Q: A lysine in a target loop meets the starting nanobody through both its backbone and its charged side chain. The target is an ASCH domain-containing protein from Candidatus Aenigmatarchaeota archaeon.

Target sequence: MRRLFLKQKYLNYILEGKKTLEGRVGYDNIRRFKIGDYVYLNGKYKAQIVGIRKYSTFAEALSEENYKLLIPDANSIKEAIEVYNNLYPLWKQKNFGVYIFEIKYPV

Starting nanobody: QVQLVESGGGLAKPGGSLRLSCVATGTISSINFMGWYRQAPGKDRELVAEISSSGDIIYADSVKGRFTISRDDAKNAVYLQMSDLKSEDTAVYYCNIEELEEGPIHYDFIEYWGQGTRVTVSS

The two are predicted to dock like this:
């Protein structure tokens, strides 16, 4: 059973249809996801990976993706990039890669 | 960067004892699981013992009653006390740690593995 864990606020955005993208660096468990895989959000809510896009950095990713679908409460692309850069130092982004998952819910 | 430092392996006679230690160095936020795996020549790596942050323990059936796992969260360390050693306990023993990395949006789980420490049990 594949799982992704989110803070409750951002899980709620997915359940409400406001967030359809999830951003991670490519740790081993993240690299194992394939398009079509089902995932249980916080071990409970069944969703499906319907897209996977890879980038070198979150700055690059957010120049291509709608940042509101990743972080609906961010007020700018700059703010969204800062959230991810604080979570993942640039060396992690470059070393592991940045993965943008497109998530379908409900399924 | 996090590194796992294993120690305590070596040669033992049947019926003897060894204590394995594994200490995580570097900055690590929170540890979810700590455990020991082993791999004998020509065999797959197998779980020996695992201990969660809540203190829940799992042992392989082959070591129950002979091995004891413990953890020290202040030191980011996990230990395996091996008693009543048998020749079938001969293997390379690997420390495994799962870090929980909490962020403002989500949680990540990160696995670390030691390089292994050899345990040989022979008469």
């Amino acid at each position: 059973m594949r799982r992704l864990f989110l803070k409750q606020k951002y899980l709620n955005y997915i359940l409400e249809g406001k967030k359809t993208l999830e951003g991670r660096v490519g740790y081993d468990n993240i690299r194992r996801f394939k398009i079509g895989d089902y995932v249980y959000l916080n071990g409970k809510y069944k969703a499906q990976i319907v897209g996977i896009r890879k980038y070198s950095t979150f700055a690059e990713a957010l120049s291509e993706e709608n940042y509101k679908l990743l972080i609906p409460d961010a007020n700018s692309i700059k703010e969204a990039i800062e959230v991810y850069n604080n979570l993942y130092p640039l060396w992690k982004q470059k070393n592991f890669g940045v993965y943008i998952f497109e998530i379908k819910y409900p399924v | 960067q996090v590194q796992l430092v294993e120690s305590g392996g070596g040669l033992a006679k049947p019926g003897g004892s060894l204590r394995l230690s594994c200490v995580a160095t570097g900055t690590i936020s929170s540890i979810n699981f700590m455990g020991w795996y082993r791999q004998a020549p020509g065999k797959d790596r197998e779980l020996v013992a695992e201990i969660s942050s809540s203190g829940d323990i799992i042992y392989a059936d082959s070591v129950k009653g002979r091995f004891t796992i413990s953890r020290d969260d202040a030191k980011n360390a996990v230990y395996l006390q091996m008693s009543d050693l048998k020749s079938e306990d001969t293997a390379v023993y690997y420390c495994n740690i799962e870090e929980l990395e909490e962020g403002p949006i989500h949680y990540d789980f990160i696995e670390y593995w030691g390089q292994g420490t050899r345990v040989t049990v022979s008469s």

How do they fit together?

A: Structures and outcomes here are computed, so every statement about binding is a prediction from a modeled interface. Numbering is sequential along each chain, without an antibody scheme. The lysine is target K7, and the binder reaches it with CDR3. Binder I105 and Y107 pair their backbones with target K7 and F5, respectively, while binder E102 and D108 form salt bridges to target K7 and R24. Each variant is compared with the template, the best design so far.

Q: What does I105->L in CDR3 do?

A: It is predicted to strengthen binding, and the variant becomes the template. Like isoleucine, leucine keeps the backbone hydrogen bond to target K7 and nestles among target Y10, I71, V83 and Y84. The partners are unchanged, so the contacts do not explain the gain.

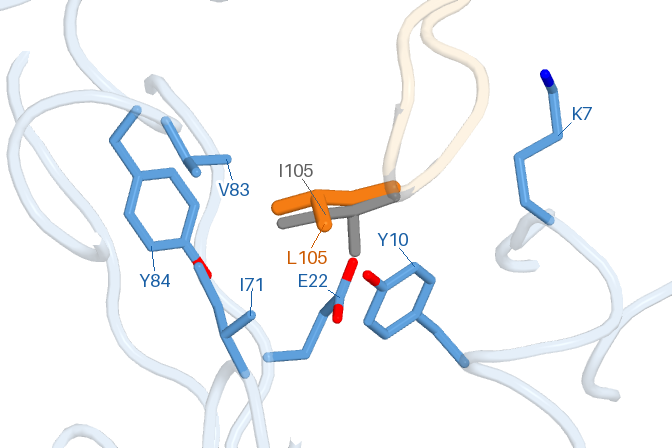
Binder I105->L near target K7, Y10, I71, V83 and Y84, with the old side chain gray, the new one orange and target residues blue. Here and below, any dashes link polar atoms that lie close in one sampled model; some don't hold up in repeat predictions, and the text doesn't count them.

Q: And F109->L, further along CDR3?

A: This replacement is predicted to weaken binding. Phenylalanine lies against target F5, whereas leucine meets target N29, a polar and probably poorer partner. Binder G103 also loses its backbone hydrogen bond to target K7.

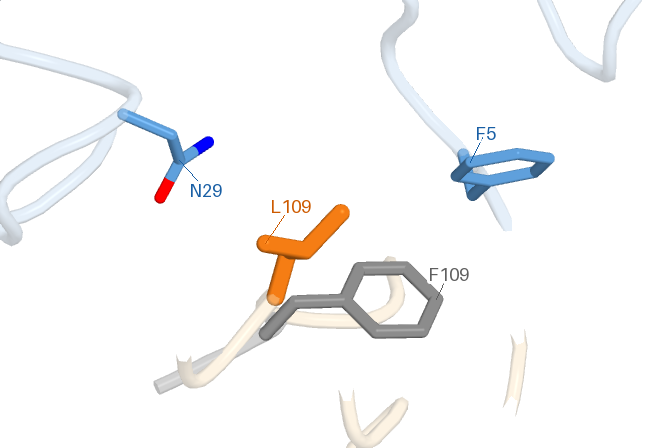
Binder F109->L with target F5 and N29.

Q: How does L105->W fare?

A: Predicted binding weakens sharply, and no reliable bound arrangement emerges. Tryptophan may be too bulky to sit comfortably where leucine fits among target Y10, I71, V83 and Y84.

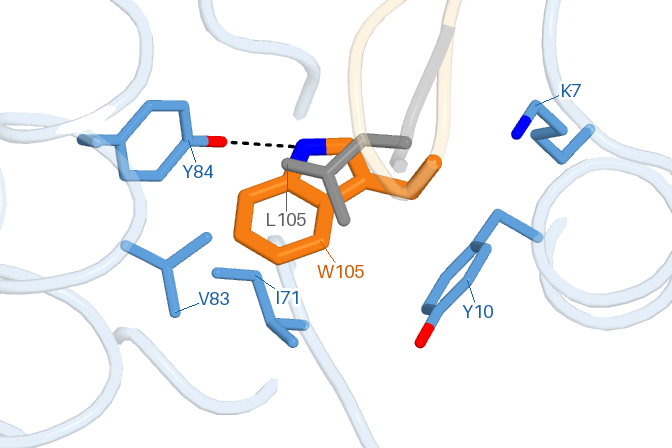
Binder L105->W with target K7, Y10, I71, V83 and Y84.

Q: What about I28->L + E99->D + P104->G?

A: The combination is predicted to weaken binding greatly, leaving the nanobody's placement uncertain. Binder I28 in CDR1 and E99 in CDR3 have no lasting target contact in the template, and P104 only grazes target K7, Y10 and L87. Trading rigid proline for glycine could loosen the loop, but no replacement is isolated.

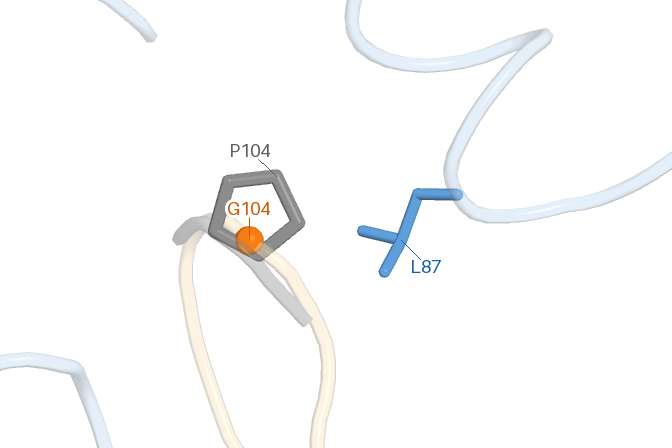
Binder P104->G beside target L87.

Q: What follows from P104->E + L105->M + Y107->F?

A: Predicted binding is essentially unchanged, so the template stays. Glutamate remains as peripheral as proline. Methionine keeps leucine's partners and adds target L87. Phenylalanine preserves tyrosine's contacts with target F5, L6, K7 and R24, suggesting that the hydroxyl is dispensable.

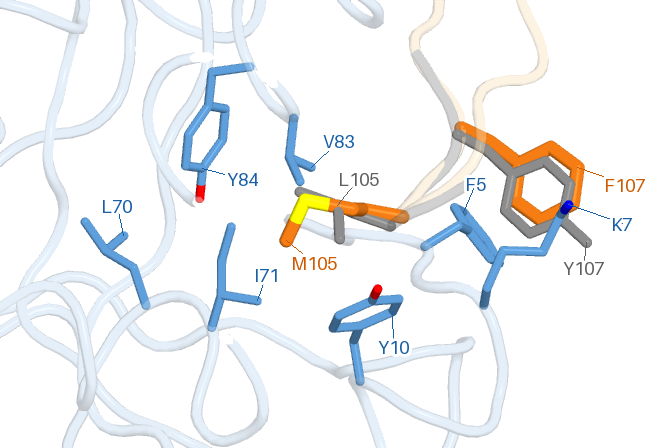
Binder L105->M + Y107->F with target F5, K7, Y10, I71, V83 and Y84.

Q: What happens with G103->W?

A: It is predicted to weaken binding severely, and the complex cannot be modeled with confidence. Binder G103 offers a backbone hydrogen bond to target K7. Tryptophan's large double ring may crowd this part of the loop or change its shape.

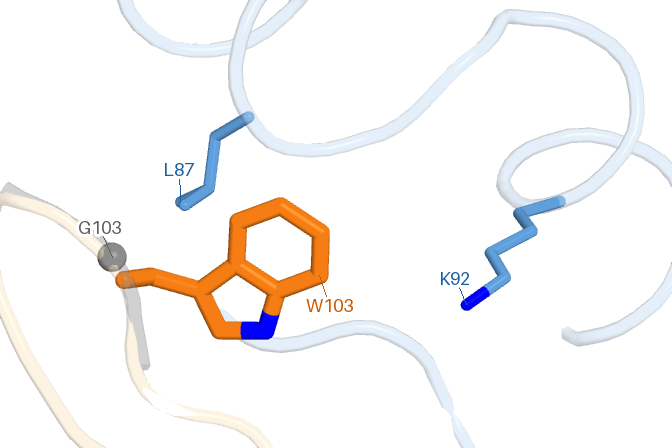
Binder G103->W near target L87 and K92.

Q: And P104->M + Y107->D + I110->Y?

A: Together they are predicted to weaken binding greatly. Methionine reaches target V83, and the new tyrosine adds target F96 to isoleucine's contact with target Y27. Aspartate keeps the backbone bonds and forms a salt bridge with target K7, but gives up the ring's packing against target F5, L6 and K7. Binder E102 and G103 lose their links to that lysine too. These losses plausibly outweigh the gains.

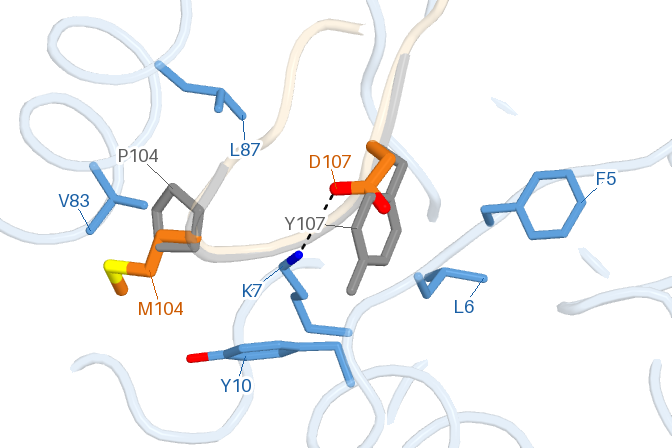
Binder Y107->D + P104->M with target F5, L6, K7, V83 and L87.

Q: What does F109->S do?

A: Binding is predicted to weaken. Small, polar serine only brushes target F5, Y27 and N29, giving up the ring's contact with F5. Binder F33 and E50 engage target R3, and binder L100 reaches target F5, but apparently this does not compensate. Binder E101 also loses its bonds to target Y27 and K92.

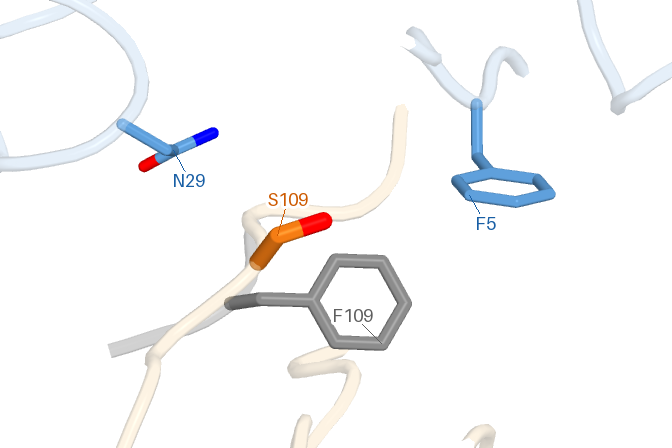
Binder F109->S with target F5 and N29.

Q: How about L105->Y?

A: The prediction is much weaker binding. Tyrosine retains leucine's contacts, but neighboring binder H106 loses its packing against target L6 and L87 and its hydrogen bond to target E22. The ring seems to fit at the histidine's expense.

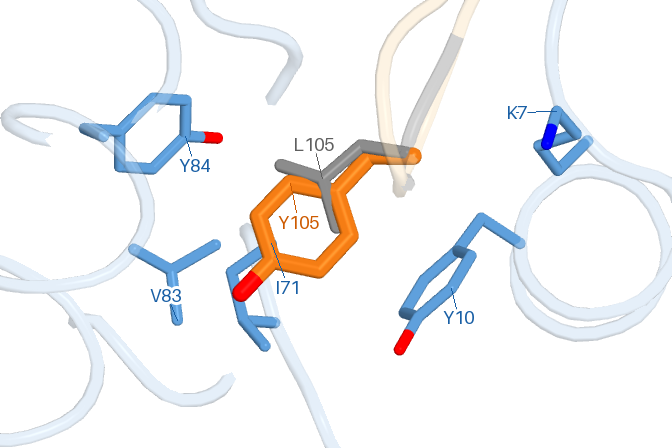
Binder L105->Y with target K7, Y10, I71, V83 and Y84.

Q: What comes of E101->Y + L105->F + F109->P + I110->T?

A: This variant is predicted to weaken binding drastically and has no dependable docked structure. It removes binder E101's charge near target K92, puts a ring in leucine's pocket, and changes the hydrophobic residues facing target F5 and Y27. Proline also restricts the backbone. Any of these could contribute.

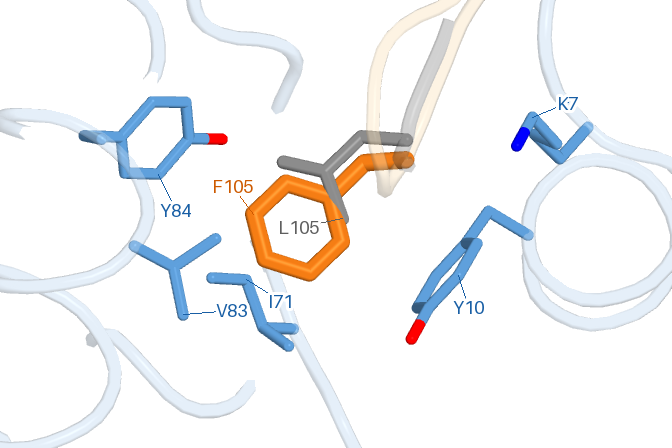
Binder L105->F with target K7, Y10, I71, V83 and Y84.

Q: And G103->V + P104->T + Y107->M + I110->Y?

A: A large weakening of binding is predicted, with no trustworthy placement. Valine and threonine branch close to the backbone and may reshape the loop beside target K7. Methionine removes the ring lying along target F5, L6 and K7, while tyrosine adds bulk by target Y27. Their effects cannot be separated.

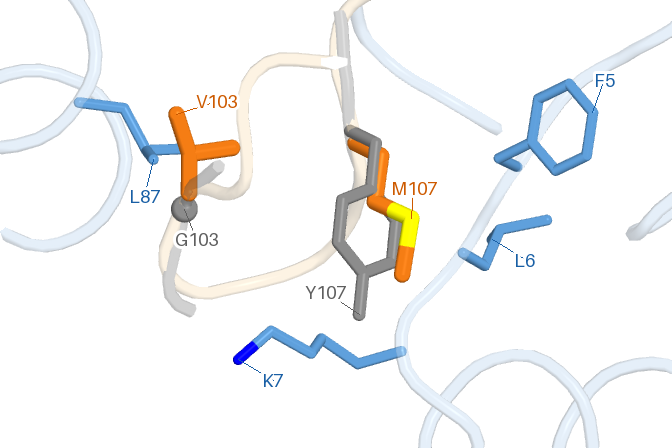
Binder Y107->M + G103->V with target F5, L6, K7 and L87.

Q: What about E102->P + L105->F + I110->E?

A: These are predicted to weaken binding markedly, and the bound position is unresolved. Proline cannot form binder E102's salt bridge to target K7, phenylalanine may crowd leucine's pocket, and glutamate puts a charge where isoleucine rests on target Y27.

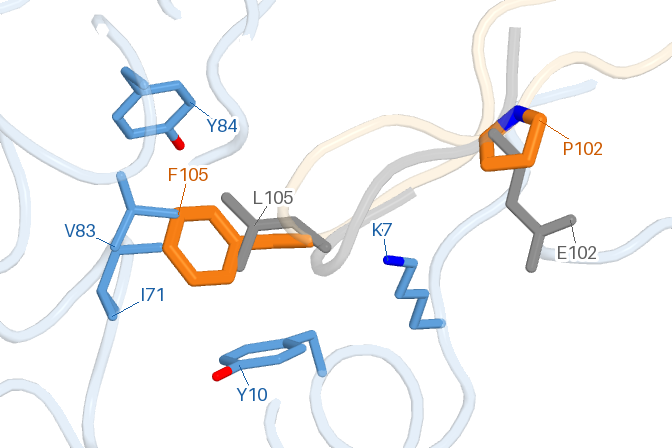
Binder L105->F + E102->P with target K7, Y10, I71, V83 and Y84.

Q: How does E101->W + L105->V + H106->Q compare?

A: Predicted binding is far weaker, without a convincing model of the complex. In the template, binder H106 fits among target L6, R24, L87 and Y88 and hydrogen-bonds to target E22 and Y88. Glutamine can make hydrogen bonds but lacks the flat ring. Valine may also underfill the pocket, and tryptophan cannot keep the salt bridge to target K92.

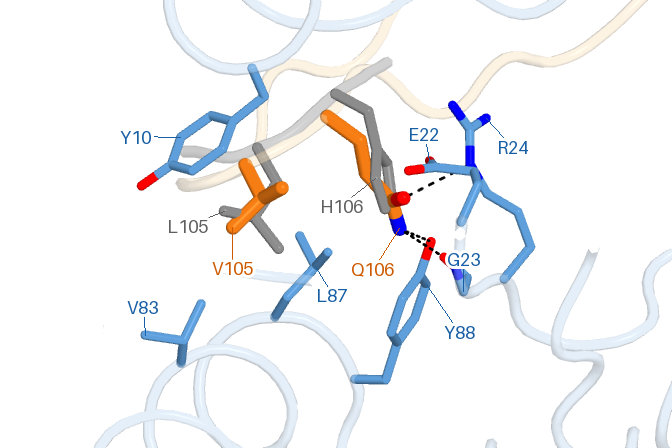
Binder H106->Q + L105->V with target Y10, E22, R24, V83, L87 and Y88.

Q: What does N32->E + L100->M + F109->L do?

A: It is predicted to strengthen binding, and all three replacements enter the template. Binder E32 in CDR1, like the asparagine before it, has no stable target contact. Methionine newly reaches target F5, and L109 now lies against it too. Binder F33 joins them and touches target R3, which gains a salt bridge with binder E50 in CDR2. This seems to outweigh losing binder E101's bonds and G103's backbone bond. Since F109->L alone is unfavorable, its effect appears to depend on its surroundings.

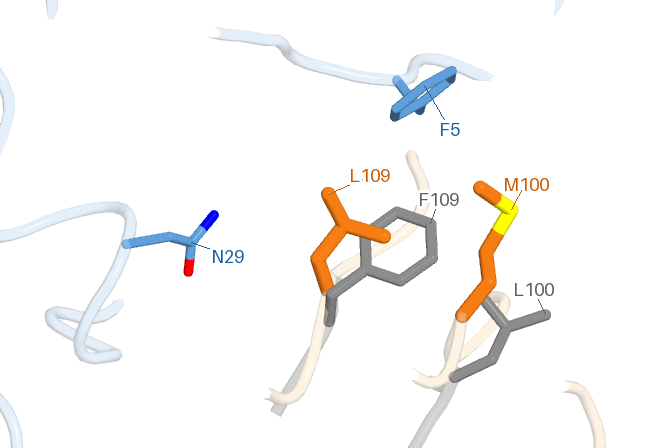
Binder F109->L + L100->M with target F5 and N29.

Q: And F33->D + E50->Y + I58->Y + L105->W?

A: The set is predicted to weaken binding greatly. Aspartate takes over the salt bridge to target R3 but loses phenylalanine's packing against target R3 and F5. Neither new CDR2 tyrosine holds a target contact. Tryptophan does enter the pocket here, adding target A80 and a hydrogen bond to target Y10. Yet binder H106 loses target L6, E22 and L87, as with L105->Y, again suggesting that a ring displaces its neighbor.

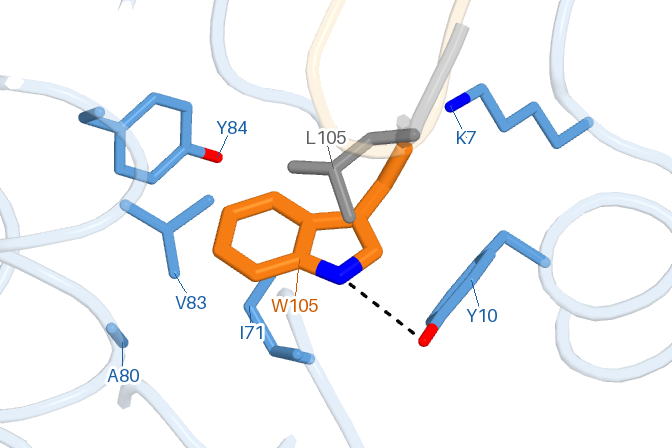
Binder L105->W with target Y10, I71, A80, V83 and Y84.

Q: What about P104->Y + L105->R + H106->I + Y107->D?

A: Binding is predicted to weaken severely, and no clear binding mode appears. The center of the loop changes all at once: arginine brings charge to a largely hydrophobic pocket, isoleucine lacks histidine's hydrogen-bonding groups, and aspartate removes the ring beside target F5. No single cause can be assigned.

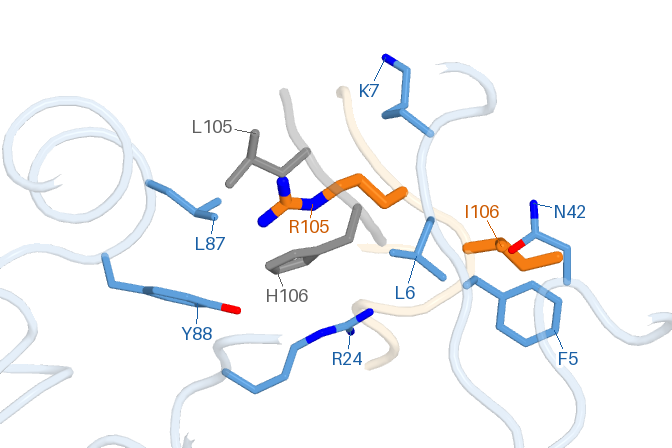
Binder L105->R + H106->I, laid onto the template's pose, with target L6, K7, R24, L87 and Y88.

Q: How does S29->D + S30->R + G103->H + L105->I fare?

A: This combination is predicted to strengthen binding and becomes the template. Binder positions 29 and 30 in CDR1 make no persistent target contact before or after. Histidine rests against target L87, which glycine only skims, so position 103 can accept a side chain. Isoleucine trades target I71 for L87, and binder H106 loses its bond to target E22. Better coverage of L87 may explain the gain, but no replacement earns separate credit.

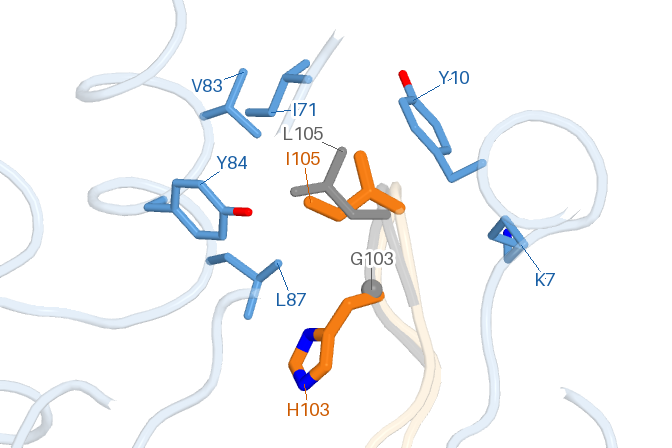
Binder L105->I + G103->H with target Y10, I71, V83, Y84 and L87.

Q: What does I58->L in CDR2 do?

A: It makes no appreciable difference to predicted binding, and the template is retained. Isoleucine only grazes target R3, and leucine has no regular contact, so there is probably little to lose.

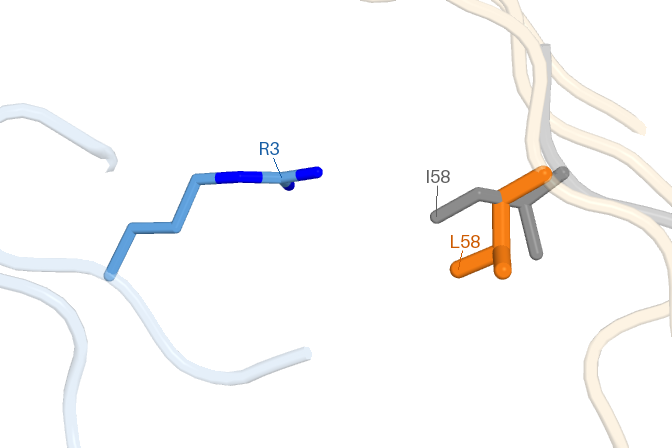
Binder I58->L near target R3.

Q: And H103->E + H106->W + Y107->E?

A: They are predicted to weaken binding sharply, with no credible arrangement of the pair. The glutamates replace rings that lie against target L87 and target F5, L6 and K7, while tryptophan may overfill the space by target R24 and Y88. These explanations remain tentative.

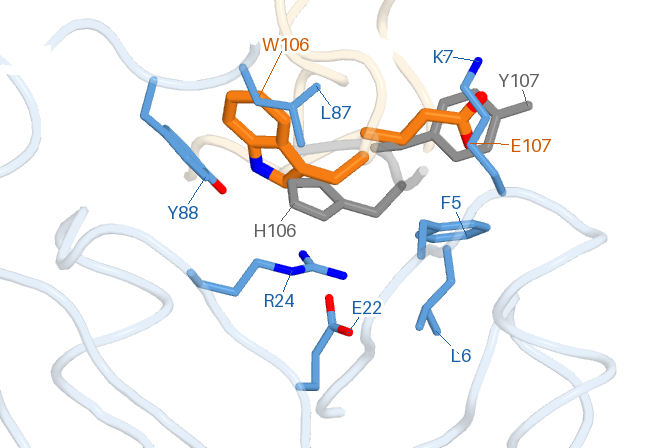
Binder H106->W + Y107->E with target F5, L6, K7, R24, L87 and Y88.

Q: Which design comes out best overall?

A: The one carrying S29->D + S30->R + N32->E + L100->M + G103->H + F109->L, with position 105 back at isoleucine. It is predicted to bind much more strongly than the start, and its interface is modeled with confidence.

Final nanobody: QVQLVESGGGLAKPGGSLRLSCVATGTIDRIEFMGWYRQAPGKDRELVAEISSSGDIIYADSVKGRFTISRDDAKNAVYLQMSDLKSEDTAVYYCNIEEMEEHPIHYDLIEYWGQGTRVTVSS

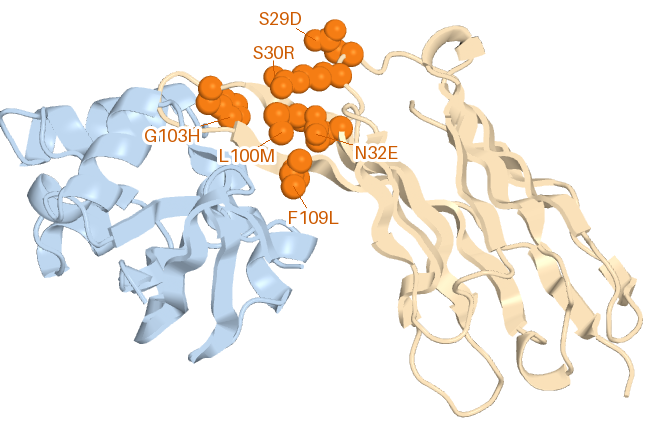
The whole final complex, with the target pale blue, the binder pale orange and side chains that differ from the start as orange spheres.

Q: What does this target want from a binder?

A: The predictions favor a CDR3 whose backbone pairs with target K7 and F5 through positions 105 and 107. Binder 105 suits leucine or isoleucine against target Y10, V83 and Y84, with methionine tolerated in combination. Histidine is favored at binder 106, between target L6, R24, L87 and Y88, as is tyrosine or phenylalanine at 107, though replacements at both appear only in combinations.

Around that core, the best design covers target F5 with binder F33, M100 and L109, target L87 with binder H103, and target Y27 with binder I110. Acidic binder residues E50, E102, D108 and E111 meet target R3, K7, R24 and R32, respectively, although E111 also lies near the like-charged target D28.

The predictions argue against aromatic rings at binder 105, tryptophan at 103 and serine at 109. Less directly, they disfavor acids at 107 and any new contact gained by unseating binder H106.